Engineer: The target is a Streptomyces DUF7683 domain-containing protein, possibly a single domain of it: MRFAISRFPKDEDFLESSIDVTSVGADAFSDLVGIPPTELIGDVPLTREHAERILQLTGITLDLEKYDYFLDPTAD

The starting binder is a nanobody: EVQLVESGGGLVKPGGSLRLSCAASGFTISSYAMAWFRQAPGKEREFVSAIWLSGYTEYADSVKGRFTISRDNAKNSLYLQMNSLRAEDTAVYYCAAGPSRFRLYRESSVEVWGQGTLVTVSS

Predicted complex (target, then binder):
Amino acid sequence: MRFAISRFPKDEDFLESSIDVTSVGADAFSDLVGIPPTELIGDVPLTREHAERILQLTGITLDLEKYDYFLDPTAD
Amino acid sequence: EVQLVESGGGLVKPGGSLRLSCAASGFTISSYAMAWFRQAPGKEREFVSAIWLSGYTEYADSVKGRFTISRDNAKNSLYLQMNSLRAEDTAVYYCAAGPSRFRLYRESSVEVWGQGTLVTVSS
């Protein structure tokens, strides 16, 4: 199972970028979003309450004033 | 023809409860993020709650802890349980369907809107 963090500018419909975060592992993301690892098969929006932990896990700073973010699970 | 039809609105006293339903026809909701919006008289329509394909849910701060969104894919229906209702919850409530990456702040990405059901909270 691969994971990416994808972002969209708030005023645009296009995906701007996607960063592979597979090395973090499914268990950490499952704990973060409250979804069992076996159910992490769909996109999950990342919000302000996730921001501190995402920074700790991935080094990515969420700029929620400018972007919408998703945790995107993908198959290998 | 794709349609969302809300029901369950009505008059209720402060502190009361209502359960809104939204039945989909012409498509299956299982591939969509589903949401509730509301519009009070003289105000812009605002986000209330959403549920994504994974079962992840979000709520506007003003309703968190009082409202519960749920979906039943087998019945092709979306629900909103509203408890501890307040006068400021008075509004027309709209069911909405959007893409699987539905973005909380973008009404414009809604693909299907319902007609709305009126909820009035008054003494």
């Amino acid at each position: 199972m691969r994971f990416a963090i994808s972002r969209f500018p708030k005023d645009e419909d296009f995906l701007e970028s996607s960063i592979d975060v597979t090395s973090v592992g499914a268990d950490a993301f499952s704990d973060l979003v409250g979804i069992p690892p076996t159910e992490l098969i769909g996109d999950v929006p990342l919000t302000r309450e996730h921001a501190e932990r995402i920074l700790q896990l991935t080094g990515i700073t969420l700029d929620l004033e400018k972007y919408d973010y998703f945790l995107d699970p993908t198959a290998d | 023809e794709v349609q969302l039809v809300e029901s369950g609105g009505g008059l209720v006293k402060p502190g009361g409860s209502l359960r809104l339903s939204c039945a989909a026809s012409g498509f299956t909701i299982s591939s969509y993020a589903m949401a509730w919006f509301r519009q009070a008289p003289g105000k812009e329509r605002e986000f209330v709650s959403a549920i994504w394909l994974s079962g992840y849910t979000e709520y506007a701060d003003s309703v968190k802890g009082r409202f519960t969104i749920s979906r039943d894919n087998a019945k092709n229906s979306l629900y909103l349980q509203m408890n501890s209702l307040r006068a400021e919850d008075t509004a027309v409530y709209y069911c909405a369907a959007g893409p699987s990456r539905f973005r909380l702040y973008r009404e414009s990405s809604v693909e299907v809107w319902g007609q709305g059901t009126l909820v009035t909270v008054s003494s």

Where do they meet?

Analyst: All structures and binding outcomes here are computed, not measured. Numbering is sequential along each chain, with no antibody scheme. The binder's CDR2 loop lies against target Val44, Pro45 and His50. Its CDR3 loop covers target Phe8 and Phe70, pairing arginines with the target's Asp13, Asp43, Asp68 and Asp72.

Engineer: The starting design is our reference. In W52F/E107P, binder Trp52 originally rests on target Pro45, while Glu107 has no lasting contact. Is the variant a stronger binder or a weaker one?

Analyst: A far weaker one, by prediction. It has no reliable placement on the target, and neither change can be blamed alone.

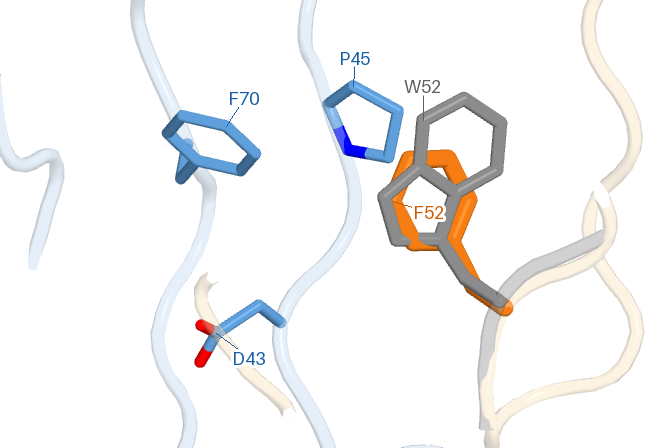
W52F near target Asp43, Pro45 and Phe70, with the old side chain gray, the new orange and the target blue. Each close-up shows one of several predicted models, with close polar atoms joined by dashes; the description keeps to bonds found in a majority of the models.

Engineer: W52F/L104P pairs that change at target Pro45 with one at binder Leu104, which has no steady partner. Does it make binding less effective?

Analyst: No, it is predicted to be about equally effective. Binder Phe52 still meets target Pro45, so a smaller aromatic ring seems sufficient. Binder Arg106 gains contact with target Glu12, and binder Glu58 no longer sits near target Glu49. The reference stays.

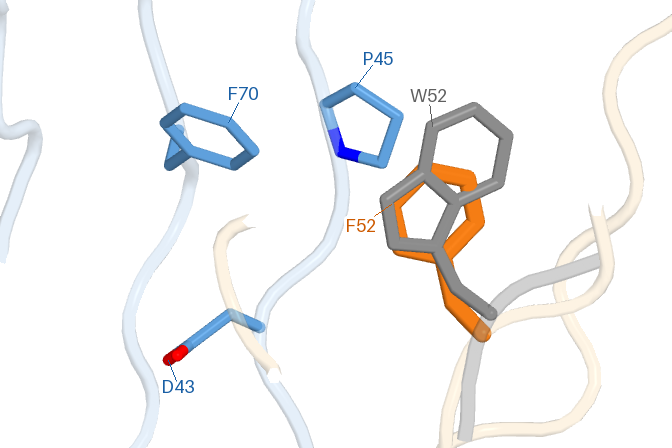
W52F beside target Asp43, Pro45 and Phe70.

Engineer: Take Y56F/R101E. Binder Tyr56 lies against target Val44, Pro45 and His50, hydrogen-bonding to the last. Binder Arg101 contacts target Phe8 and Phe70 and forms salt bridges with Asp43 and Asp72. Does the variant outperform the reference?

Analyst: No, it is expected to underperform badly, with no clear binding position. Glutamate probably repels those aspartates, though losing the tyrosine hydroxyl may also matter.

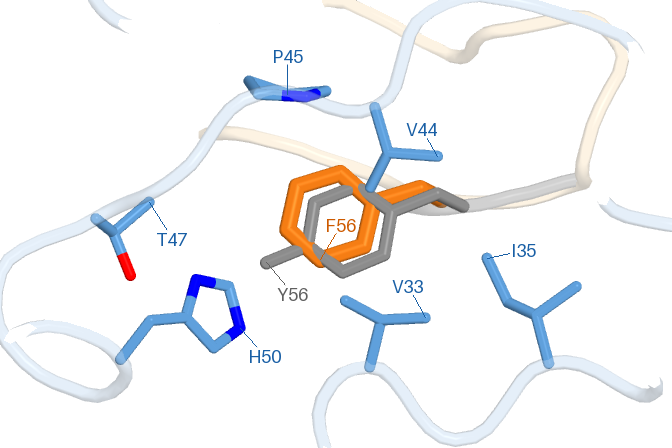
Y56F among target Val44, Pro45 and His50.

Engineer: W52F/Y105R alters the ring on target Pro45 and binder Tyr105, which lacks a stable contact. Would it outcompete the reference?

Analyst: No, the prediction has it losing heavily, without a settled fit. The contacts don't explain this; perhaps Tyr105 supports the shape of CDR3.

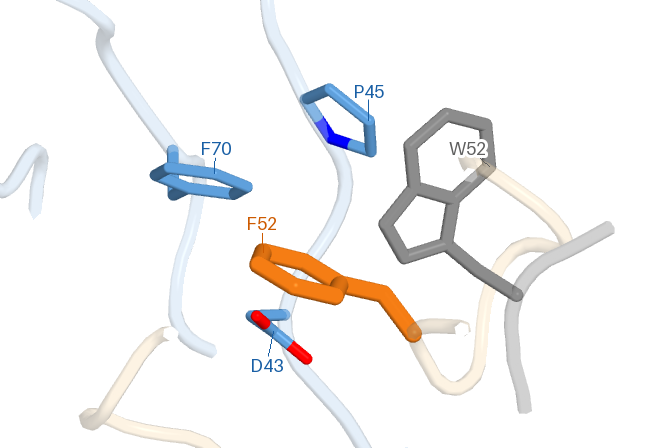
W52F with target Pro45, Asp43 and Phe70.

Engineer: Binder Glu58 sits near the like-charged target Glu49, and binder Ser109 has no regular partner. How do you rate E58L/S109R?

Analyst: Most likely harmful to predicted binding, and the placement becomes uncertain. Removing a repulsion ought to help, so suspicion falls on Arg109, but it is not isolated.

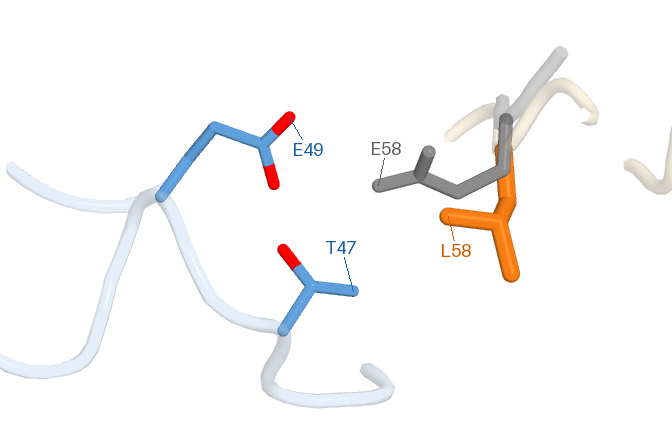
E58L near target Thr47 and Glu49.

Engineer: Binder Ser54 grazes target Ile35, Glu39, Gly42, Asp43 and Val44, while binder Phe102 brushes target Phe70. Does S54R/F102V give better affinity?

Analyst: No, much poorer computed affinity, and no dependable arrangement. Arginine may be too large for this spot despite the nearby acids, or valine may support CDR3 less well.

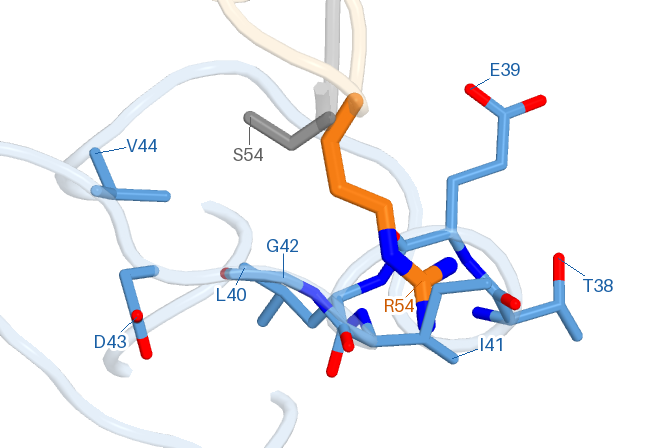
S54R laid onto the reference pose, near target Glu39, Gly42 and Asp43.

Engineer: S54R/Y56M repeats that serine change and replaces the tyrosine lying on target Val44, Pro45 and His50. Stronger or weaker?

Analyst: Much weaker in the prediction, with the docking unresolved. Methionine lacks tyrosine's flat ring and hydroxyl, and Arg54 may again crowd the target.

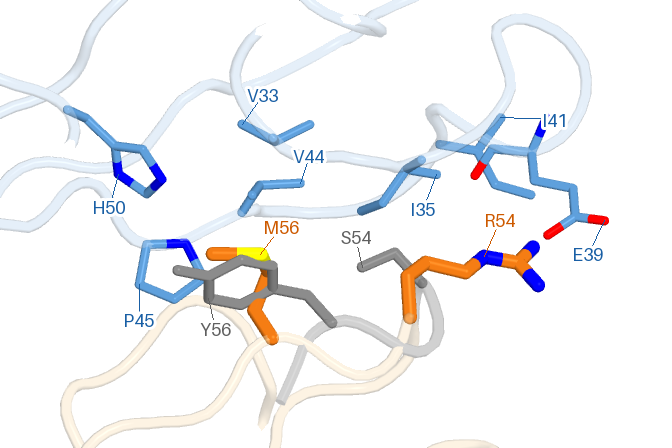
S54R/Y56M among target Ile35, Glu39, Val44, Pro45 and His50.

Engineer: Neither binder Leu104 nor Ser109 holds on to the target. Does L104Y/S109G render the binder less effective?

Analyst: No, about equally effective as modelled. Neither new residue engages the target, which probably explains the tolerance. Binder Glu58 again parts from target Glu49, and the reference stays.

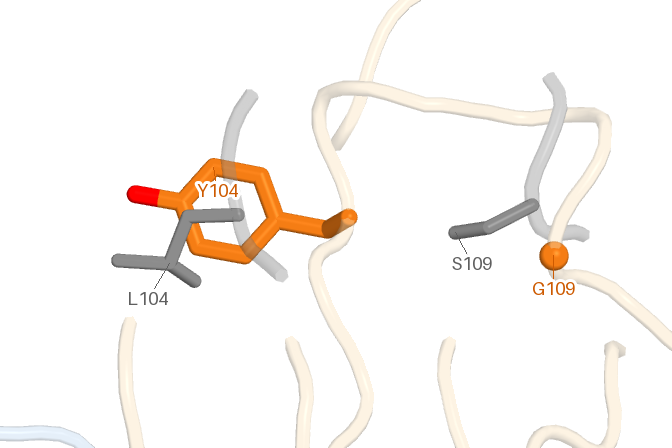
L104Y/S109G, with no target residue close enough to draw.

Engineer: S54T/Y105R changes the serine skimming target Gly42 and its neighbours, plus the unengaged binder Tyr105. Does it outperform the reference?

Analyst: No, it is predicted to fall far short, with no trustworthy placement. Both variants containing Y105R fare badly, which casts suspicion on it, although threonine's extra methyl could also crowd the site.

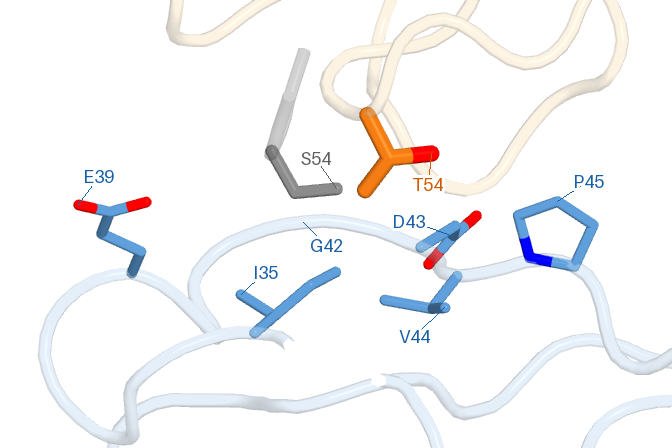
S54T near target Ile35, Glu39, Gly42 and Asp43.

Engineer: Binder Gly55 just reaches target Ile35, as binder Phe102 does target Phe70. Would G55Y/F102I outcompete the reference?

Analyst: No, it would be expected to lose by a wide margin, and its position is unclear. CDR2 may need glycine's flexibility, or CDR3 the phenylalanine ring.

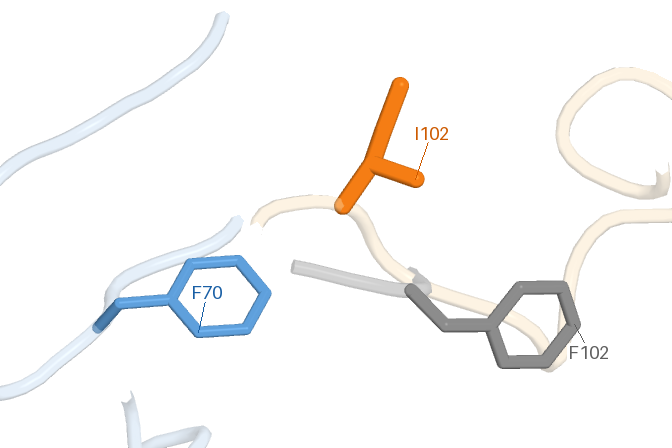
F102I laid onto the reference pose, beside target Phe70.

Engineer: Rate E58L/L104P, which replaces the acid near target Glu49 and the leucine without a steady partner.

Analyst: Most likely very beneficial to predicted binding, and it becomes the reference. Binder Leu58 lightly touches target Thr47, while binder Pro104 stays unengaged. Binder Arg106 now rests against target Asp11 and hydrogen-bonds to the backbones of Asp11 and Glu12. Charge relief and a stiffer CDR3 may work together, since neither change brings a gain in its earlier pairing.

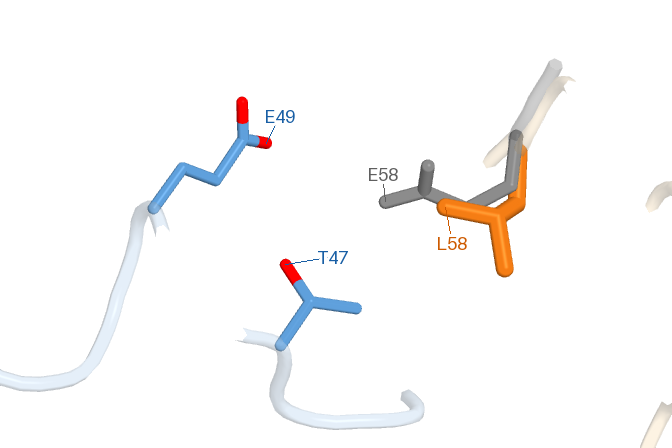
E58L beside target Thr47 and Glu49.

Engineer: On that new reference, W52F/P99G changes the ring on target Pro45 and binder Pro99, which has no persistent contact. Is affinity better?

Analyst: No, predicted affinity is poorer. Phe52 keeps target Pro45, Gly99 stays unengaged, and binder Ser54 gains packing against target Ile35. However, binder Ser100 loses a hydrogen bond to target Asp43, and binder Arg101 loses its packing on target Phe70. Glycine may loosen CDR3 in this combination.

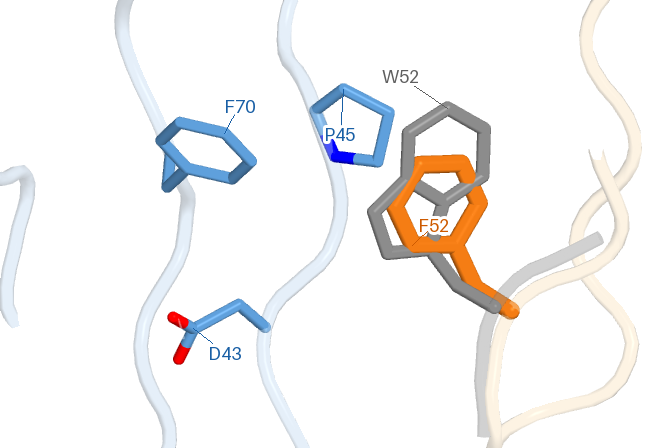
W52F next to target Asp43, Pro45 and Phe70.

Engineer: P99G/E107P changes two binder residues without stable target contacts. Stronger or weaker than the reference?

Analyst: Neither; modelled binding is about equivalent, so the reference stays. Both positions remain unengaged, and binder Arg106 loses its bond to the target Glu12 backbone. Each change appears earlier in a weaker variant with W52F, so their effects seem to depend on context.

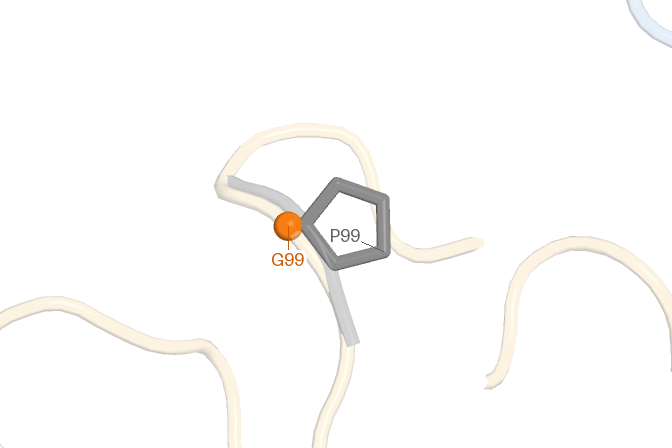
P99G, with no target residue near enough to show.

Engineer: In W52F/R101L, the tryptophan starts on target Pro45, and the arginine on target Phe8 and Phe70, bridging to Asp43 and Asp72. Is the binder less effective?

Analyst: No, it is predicted to be more effective, and both changes join the reference. Phe52 retains target Pro45. Leu101 fits against target Phe8, Asp43, Phe70 and Asp72, and its backbone hydrogen-bonds to Asp43. Binder Ser54 now meets target Gly42 and bonds to the Asp43 backbone.

The arginine's salt bridges go, as do hydrogen bonds from binder Ser100 to target Asp43 and from binder Arg106 to the target Asp11 and Glu12 backbones. Nonpolar packing on the aromatic patch may outweigh those losses, though R101L is never seen alone.

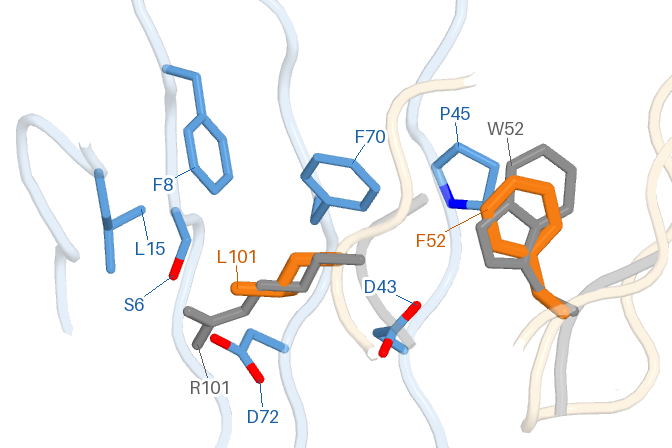
W52F/R101L among target Phe8, Asp43, Pro45, Phe70 and Asp72.

Engineer: Binder Arg103 lies on target Phe8 and Phe70, forms a salt bridge with Asp68, and bonds to the backbones of Pro9, Lys10 and Glu12. Binder Ser108 grazes target Asp13. Does R103E/S108H outperform the reference?

Analyst: No, it underperforms severely in the prediction, with no credible fit. Glutamate cannot donate those hydrogen bonds and probably repels target Asp68. The histidine's share is unknown.

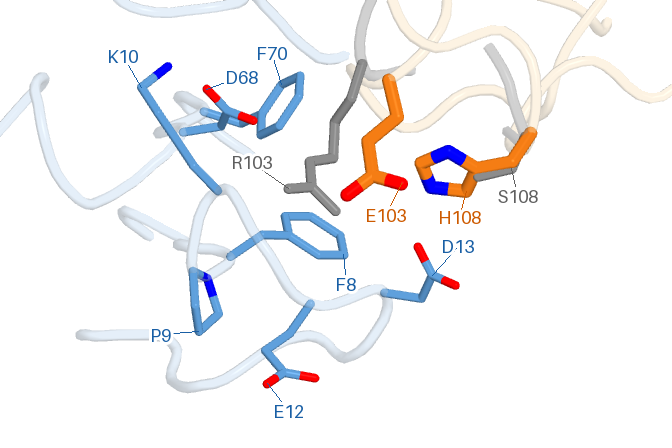
R103E/S108H laid onto the reference pose, near target Phe8, Asp13, Asp68 and Phe70.

Engineer: F52I/R103Y replaces the ring on target Pro45 and that same arginine at target Asp68. Would it outcompete the reference?

Analyst: No, it is expected to lose heavily, and its placement is doubtful. Tyrosine offers packing but no positive charge, while isoleucine gives up the aromatic face that suits proline. Either could contribute.

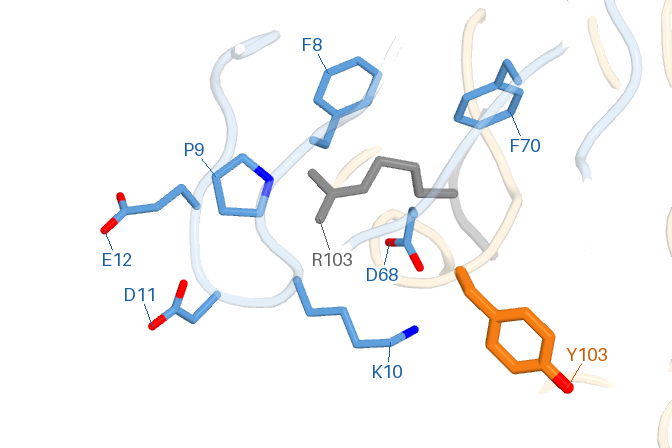
R103Y laid onto the reference pose, near target Phe8, Pro9, Asp68 and Phe70.

Engineer: Binder Tyr56 now contacts target Ile35, Val44, Pro45 and His50, hydrogen-bonding to Glu49 and His50. Binder Arg103 still holds target Asp68 and the loop backbone. Rate Y56K/R103G.

Analyst: Most likely very harmful to computed binding, with no firm placement. Lysine probably replaces the ring's broad packing poorly, and glycine removes everything the arginine side chain supplies.

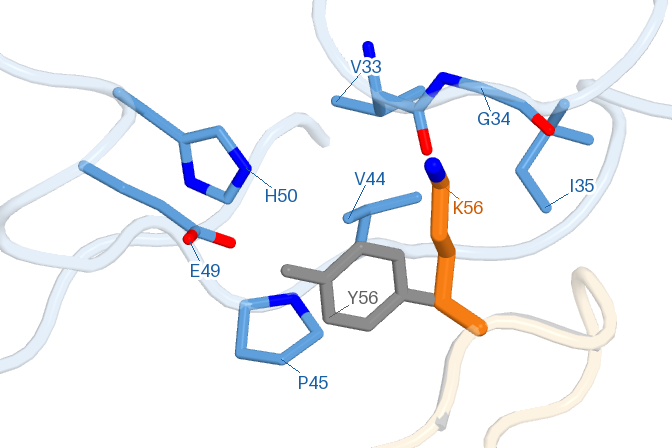
Y56K laid onto the reference pose, among target Ile35, Val44, Pro45, Glu49 and His50.

Engineer: Binder Arg106 bonds to the target Lys10 backbone, lies against Glu12 and forms a salt bridge with Asp13, which binder Ser108 brushes. Does R106W/S108K give better affinity?

Analyst: No, far poorer predicted affinity, without a well-defined complex. Tryptophan cannot keep the salt bridge, and a lysine two positions along apparently does not compensate.

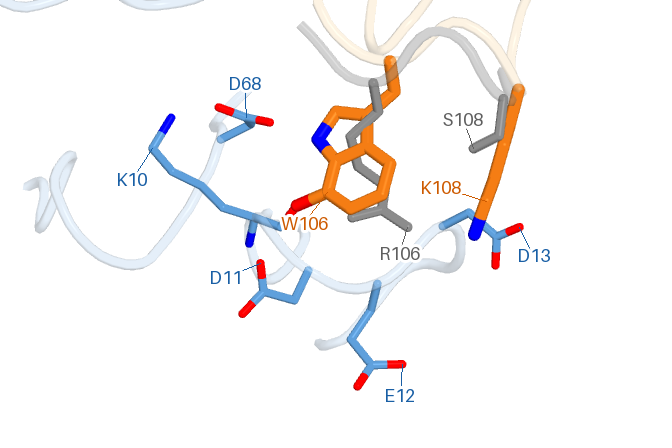
R106W/S108K near target Lys10, Glu12 and Asp13.

Engineer: Which design is best overall?

Analyst: The one carrying W52F/E58L/R101L/L104P, with a confidently modelled interface and far better predicted binding than the start: EVQLVESGGGLVKPGGSLRLSCAASGFTISSYAMAWFRQAPGKEREFVSAIFLSGYTLYADSVKGRFTISRDNAKNSLYLQMNSLRAEDTAVYYCAAGPSLFRPYRESSVEVWGQGTLVTVSS

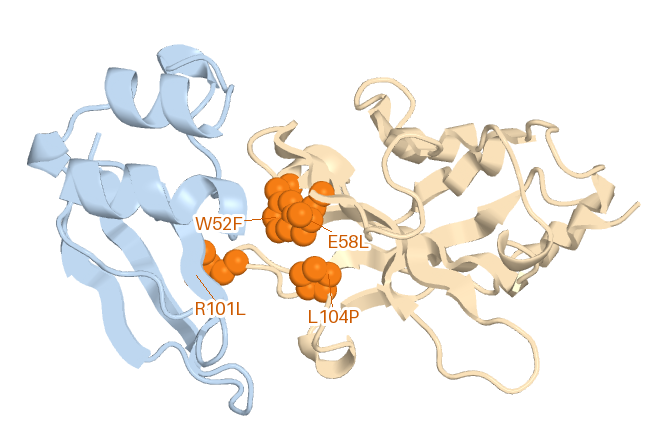
The final complex, with the target pale blue, the binder pale orange and the side chains changed by W52F/E58L/R101L/L104P as orange spheres.

Engineer: What does this target want from a binder?

Analyst: Because the changes come in pairs, each position's preference is an inference. In CDR2, the predictions favor an aromatic ring at 52 against target Pro45, a small serine at 54 beside target Gly42 and Asp43, and tyrosine at 56 for packing and hydrogen bonding around target His50. In CDR3, they favor leucine at 101 on target Phe8 and Phe70, with arginines at 103 and 106 pairing with target Asp68 and Asp13 and gripping the nearby loop backbone. Uncharged Leu58 together with Pro104 also suits the binder.

They disfavor acids at binder 101 or 103, losing either remaining arginine, extra bulk at 54 or 55, and possibly replacing binder Phe102 or Tyr105, however little those touch the target.